# Fitting a nanobody to the KH domain of ribosomal protein uS3

The surface this nanobody covers has three parts: a largely hydrophobic helical patch, a glycine-rich loop, and strands bearing several polar side chains. It belongs to the type-2 KH domain of small ribosomal subunit protein uS3 from Methanospirillum hungatei JF-1.

Target sequence: VERHLGHELKRAGYGGMDLIRTPLGTQVTIFAEKPGIVIGKGGKVVRTLTQDLATTYGVESPQIEVQQVD

Starting nanobody: QVQLVESGGGLVQPGGSLRLSCAASGFTFSKEWMYWVRQPPGKGLEWVSGILDDGDNTIYADSVEGRFTIIRDNDKKMVYLQMTSLKTEDTAVYYCAKGIFTLLPRRLHYEGQGTQVTVSS

Residues are numbered sequentially along each chain, not by an antibody scheme. Substitutions are always in the binder, and each variant is compared with the baseline, the best design so far. None of these binders was made or tested, so all structures and binding effects are predictions.

## 1. N57D/I100P/R107F

Binder Asn57 hydrogen-bonds to the backbone of target Gly40. On the target's strands, Glu65 touches binder Ile100 and forms a salt bridge with binder Arg107, which also hydrogen-bonds to target Gln27. With all three replaced, predicted affinity is lower. No reliable pose emerges, though losing arginine's polar contacts is a plausible cost.

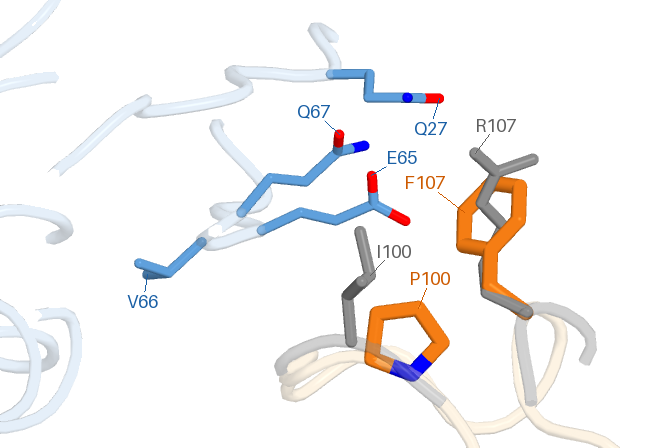
I100P and R107F near target Gln27, Glu65 and Gln67, with old side chains gray, new ones orange and target residues blue. Each close-up shows one of several predicted models, with close polar atoms joined by dashes; the text counts only contacts that most of the models share.

## 2. I59S/F101W/T102L

Binder Ile59 rests on target Ile39, Gly42 and Gly43, and binder Thr102 on target Glu65. Binder Phe101 packs against target Ile39, Val46 and Val66, and makes a backbone-to-backbone hydrogen bond with that last valine. The calculation disfavors this variant. Its placement is uncertain, and lost packing cannot be separated from added bulk.

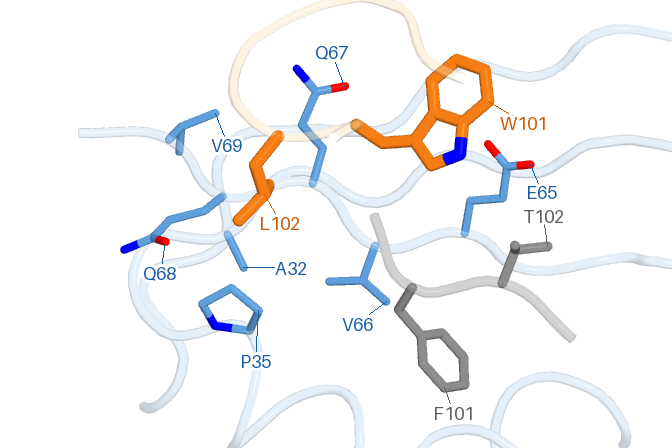
F101W and T102L, laid onto the baseline pose near target Pro35, Glu65 and Val66.

## 3. F101L

Here only Phe101 changes, at its hydrophobic site among target Ile39, Val46 and Val66. Leucine is predicted to diminish binding. The new contacts are unresolved, but a smaller aliphatic side chain probably fills this site less well than the ring.

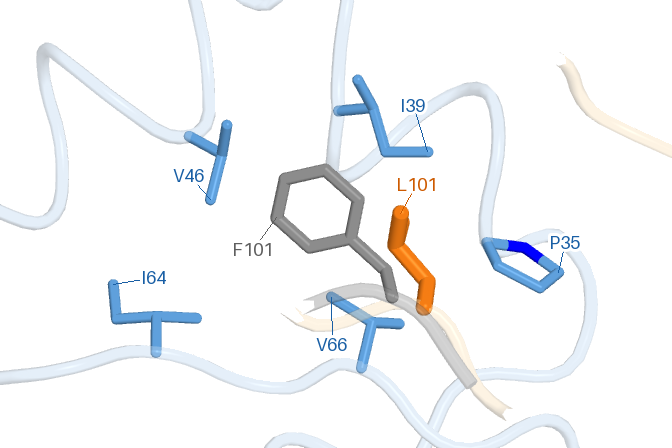
F101L among target Ile39, Val46 and Val66.

## 4. L104V/R106F/R107P

Binder Leu104 lies against target Gln63, Arg106 grazes target Leu24 and Gln63, and Arg107 holds target Gln27 and Glu65. Predicted affinity is lower, with no dependable pose. Proline cannot make the salt bridge and may distort the loop, although the other substitutions could contribute.

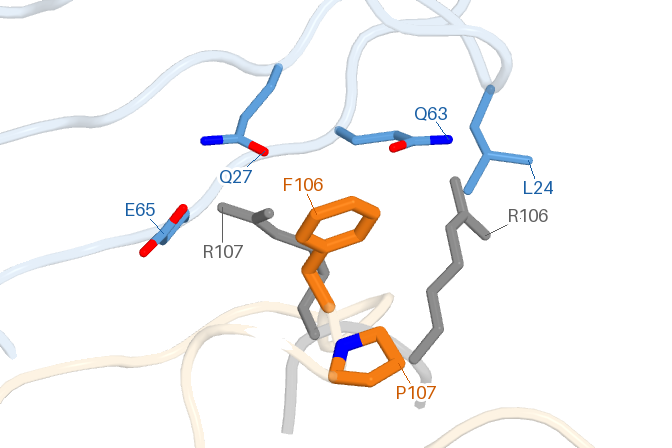
R106F and R107P beside target Leu24, Gln27, Gln63 and Glu65.

## 5. I100K/T102H/R106W

Binder Ile100 and Thr102 both contact target Glu65, while binder Arg106 sits at the fringe of the interface. This combination is disfavored by the calculation. Lysine near a glutamate might seem attractive, but without a trustworthy structure the result remains unexplained.

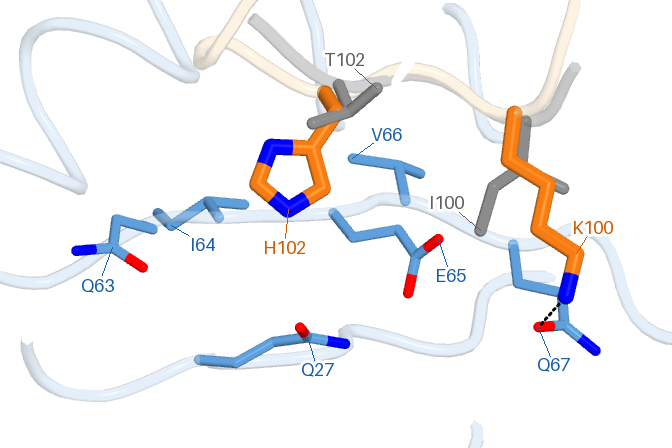
I100K and T102H along the target strand from Gln63 to Gln67.

## 6. F101L/R106Y/R107K

These substitutions alter the ring on the target's hydrophobic patch, the arginine brushing target Leu24, and the arginine paired with target Glu65. Together they are predicted to diminish binding, and the pose is unsettled. Because F101L is unfavorable alone, this cannot tell us whether lysine can stand in for Arg107.

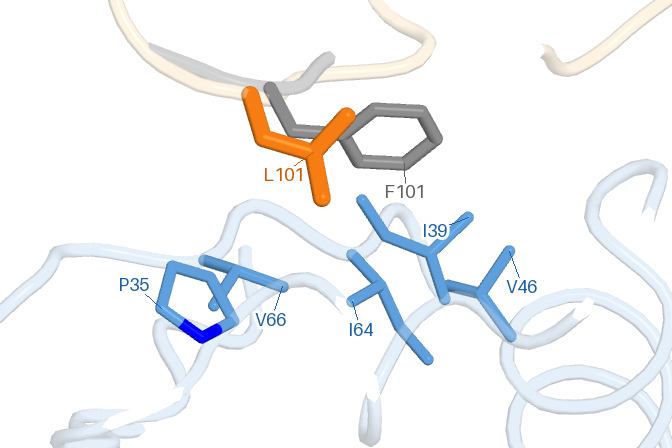
F101L with target Pro35, Ile39, Val46, Ile64 and Val66.

## 7. R107S

Binder Arg107, which reaches target Gln27 and Glu65, becomes serine. Predicted affinity is lower. No clear geometry results, but serine is uncharged and probably too short to reach either partner.

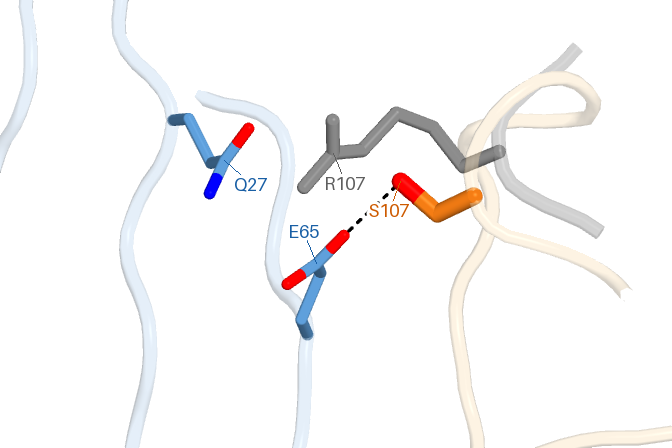
R107S opposite target Gln27 and Glu65.

## 8. L104N

Binder Leu104 presents a hydrocarbon side chain to polar target Gln63. Swapping it for asparagine is predicted to boost binding, and L104N enters the baseline.

Asn104 keeps the packing against target Gln63 and adds a hydrogen bond to it. The likely advantage is chemical matching: asparagine is close to leucine in shape, but its amide can both donate and accept hydrogen bonds.

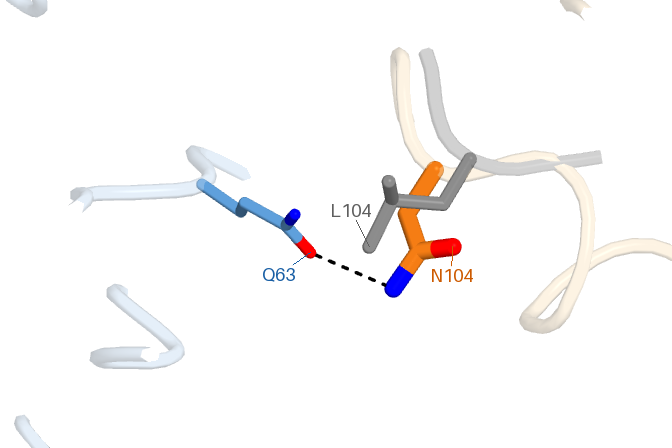
L104N next to target Gln63.

## 9. I59T

In the baseline, binder Ile59 covers target Gly42 and Gly43. The calculation disfavors threonine and cannot place the variant with confidence. Glycines leave their backbone open to close packing, so the larger, nonpolar isoleucine may cover this loop better.

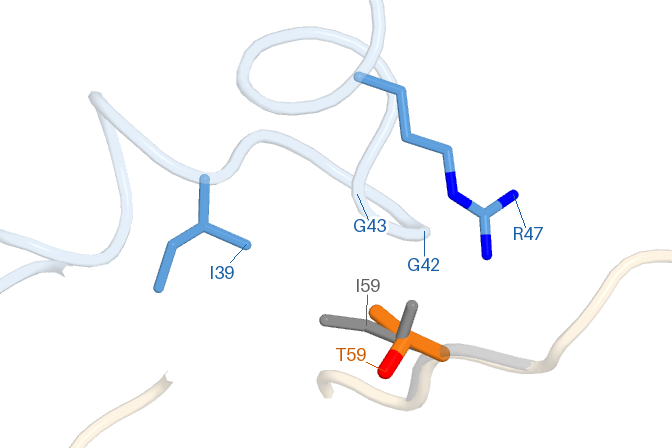
I59T, overlaid on the baseline pose near target Ile39, Gly42 and Gly43.

## 10. N57L/F101D/N104T

Binder Asn57 now hydrogen-bonds to the backbone of target Gly40 and Gly42, Phe101 occupies the hydrophobic patch, and Asn104 bonds to target Gln63. Predicted affinity is far lower, and no reliable complex emerges. Burying aspartate among nonpolar residues would be costly, and removing both amides may compound the loss.

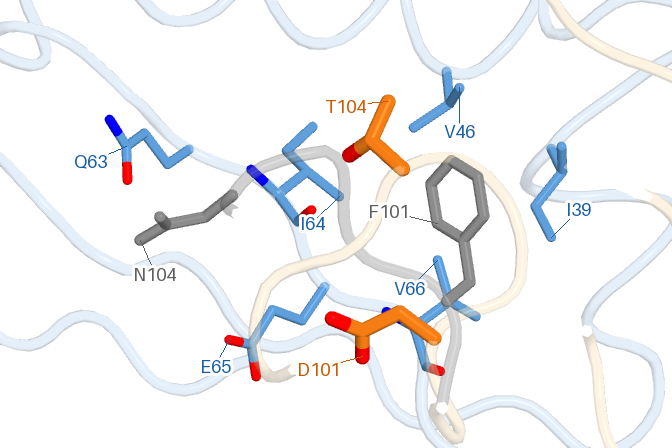
F101D and N104T, laid onto the baseline pose near target Ile39, Val46, Gln63 and Val66.

## 11. W33M/N57Q/T102Y

Binder Trp33 leans on target Pro35 and Ile39, Asn57 holds the target's glycine-rich loop, and Thr102 meets target Glu65. Changing all three is predicted to diminish binding sharply. With the pose uncertain, the lost ring, the longer amide and the bulky tyrosine are all possible causes.

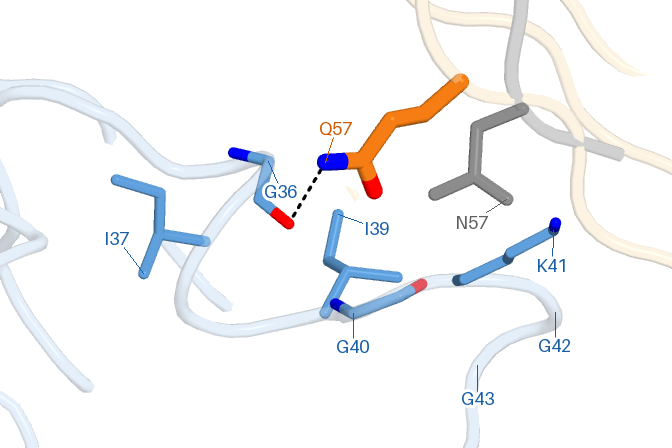
N57Q beside the target stretch from Ile39 to Gly43.

## 12. T58D/N104Y/R107L

Binder Thr58 only skims target Gly42, whereas Asn104 bonds to target Gln63 and Arg107 to target Gln27 and Glu65. This variant is disfavored by the calculation. Its contacts cannot be assigned, but leucine's inability to form the salt bridge may be part of the reason.

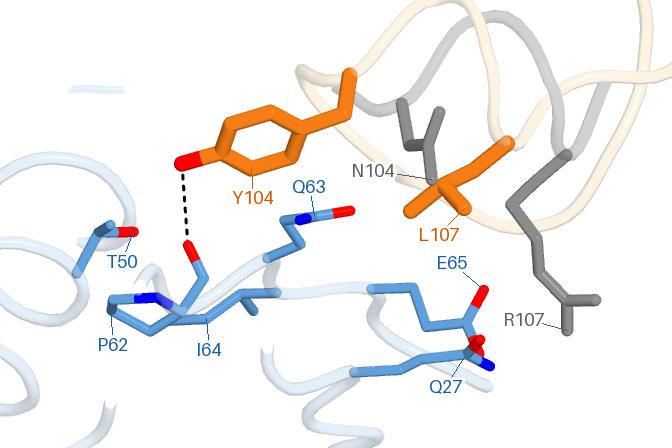
N104Y and R107L near target Gln27, Gln63 and Glu65.

## 13. R107Y

Tyrosine replaces binder Arg107, the partner of target Gln27 and Glu65. The result is lower predicted affinity and no convincing pose. Tyrosine offers length and a hydrogen-bonding hydroxyl, but these apparently do not replace arginine's charged tip.

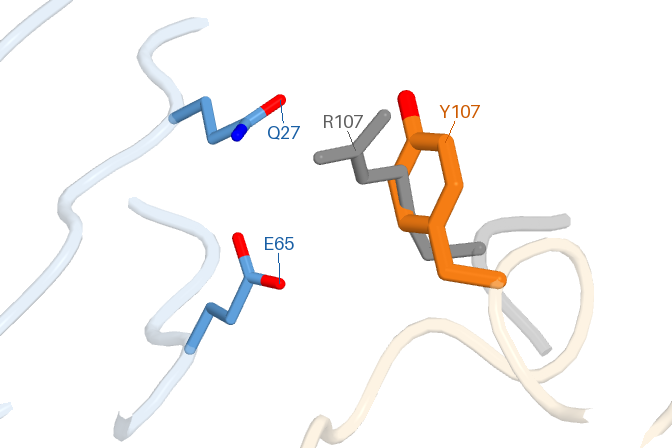
R107Y facing target Gln27 and Glu65.

## 14. E32N/D53N/N57D

Binder Glu32 and Asp53 have no steady target contact, while Asn57 bonds to the backbone of target Gly40 and Gly42. The set is predicted to diminish binding.

Asn32 and Asn53 likewise make no steady contact, and Asp57 loses the hydrogen bonds, merely brushing target Gly36. Aspartate cannot donate to a backbone carbonyl as asparagine can, which makes N57D a likely cause, though it is not isolated.

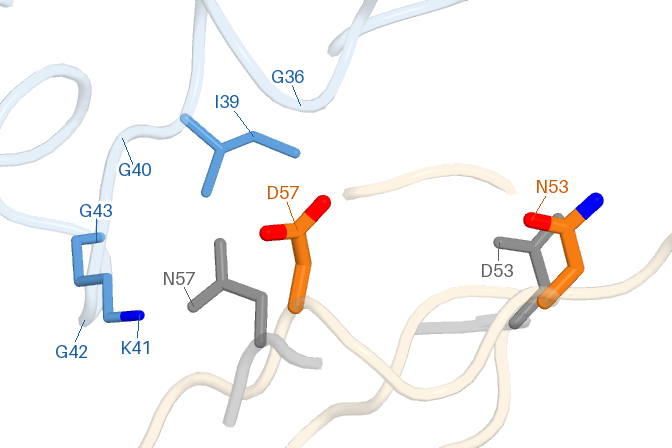
N57D and D53N with target Gly36, Gly40 and Gly42.

## 15. W33Y

Binder Trp33 sets its large double ring against target Pro35 and Ile39. With tyrosine, predicted affinity is far higher, and W33Y joins L104N in the baseline.

Tyr33 touches those same residues only lightly, so the contacts do not explain the gain. Perhaps the smaller ring lets the rest of the interface settle more comfortably.

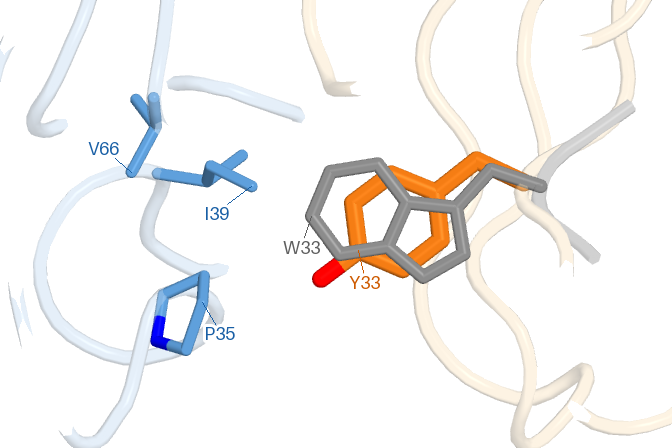
W33Y near target Pro35, Ile39 and Val66.

## 16. F101K/T102K/R107H

Binder Phe101 sits on the hydrophobic patch, with binder Thr102 and Arg107 both against target Glu65. The calculation strongly disfavors this variant and finds no secure placement. A charge in the nonpolar site could be costly, as could trading arginine for a shorter, mostly neutral histidine.

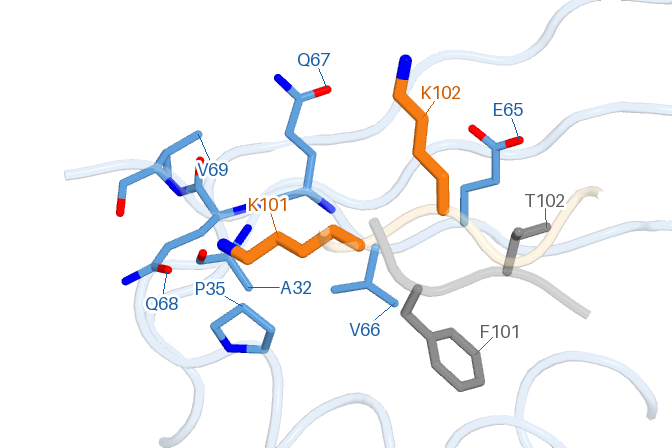
F101K and T102K, overlaid on the baseline pose near target Pro35, Glu65 and Val66.

## 17. R107Q

Binder Arg107 hydrogen-bonds to target Gln27, and both packs against and pairs its charge with target Glu65. Glutamine gives far lower predicted affinity.

Gln107 keeps the hydrogen bond to target Gln27 but loses contact with target Glu65. This suggests that the salt bridge and its accompanying packing supply much of arginine's value, consistent with the serine and tyrosine results.

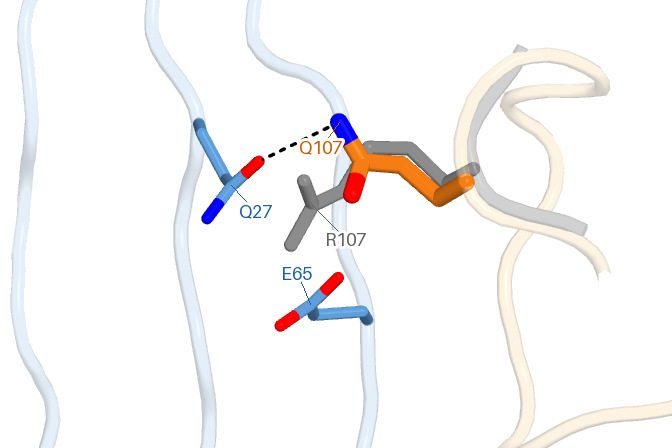
R107Q alongside target Gln27 and Glu65.

## 18. Y33F/I100P/L103F

Binder Tyr33 lightly touches target Pro35 and Ile39, Ile100 rests on target Glu65, and Leu103 just reaches target Ile64. This variant is favored by the calculation, and all three substitutions pass into the baseline.

Phe33 packs against target Pro35 and Ile39, Pro100 meets target Gln67, and Phe103 lies on target Val46 and Arg47. Binder Arg107 shifts its packing from target Glu65 to Gln27 while keeping the salt bridge. Fuller coverage of the helical patch is a plausible reason, but no single substitution can take the credit.

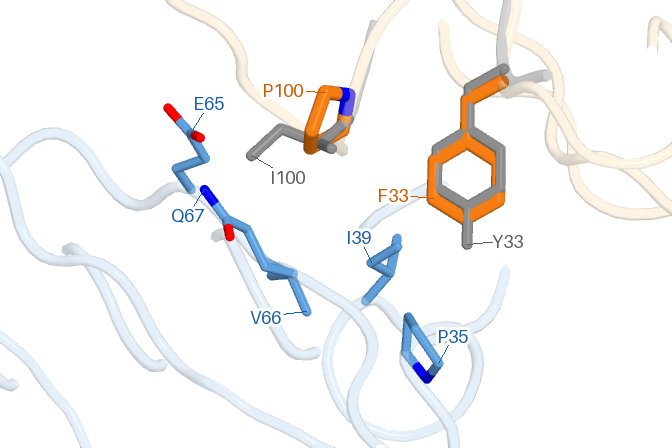
I100P and Y33F with target Pro35, Ile39, Glu65 and Gln67.

## 19. N57D/F103L/R107Y

Binder Asn57 bonds to the target's loop backbone and touches its Lys41, Phe103 covers target Val46 and Arg47, and Arg107 engages target Gln27 and Glu65. Replacing them is predicted to diminish binding greatly. No reliable pose remains, perhaps because contacts with loop, helix and strands are disturbed at once.

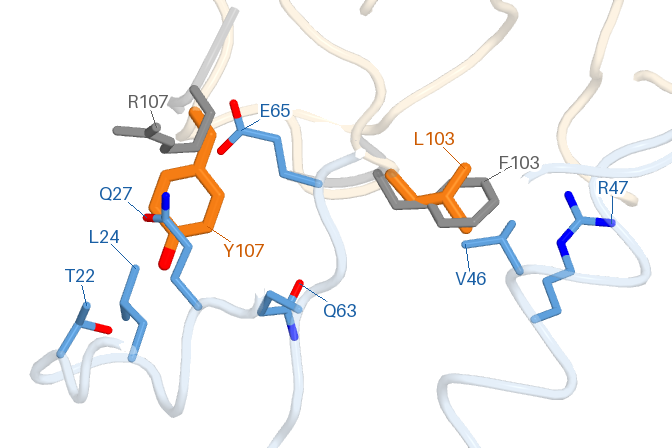
R107Y and F103L near target Gln27, Val46, Arg47 and Glu65.

## The resulting design

The best design overall is variant 18, which carries W33F/I100P/L103F/N104 in place of the starting Trp33, Ile100, Leu103 and Leu104. Its predicted affinity is far higher than that of the start, and its interface is modelled with confidence.

Final nanobody: QVQLVESGGGLVQPGGSLRLSCAASGFTFSKEFMYWVRQPPGKGLEWVSGILDDGDNTIYADSVEGRFTIIRDNDKKMVYLQMTSLKTEDTAVYYCAKGPFTFNPRRLHYEGQGTQVTVSS

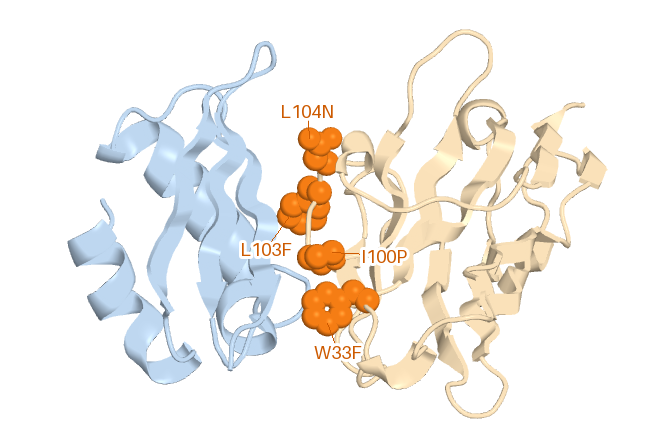
The final complex, with the target pale blue, the binder pale orange and side chains that differ from the start as orange spheres.

## What this target wants from a binder

On the hydrophobic patch, the predictions favor single aromatic rings. Binder Phe101 covers target Ile39, Val46 and Val66, where even leucine falls short. Binder position 33 does better with tyrosine than with tryptophan, and Phe33, Pro100 and Phe103 are favored as a group.

Along the strands, the predictions favor matched polar chemistry: binder Arg107 for target Glu65 and Gln27, and binder Asn104 for target Gln63. At the glycine-rich loop, they favor binder Ile59 for packing and probably Asn57 for backbone hydrogen bonds. Binder Leu52, Thr102 and the backbone of Tyr60 complete the interface at target Ile39, Glu65 and Arg47 respectively, though their individual contributions are untested.

The calculations argue most clearly against neutral replacements for binder Arg107 and against shrinking Phe101 or Ile59. Combined variants also caution against a charge at position 101 or aspartate at position 57.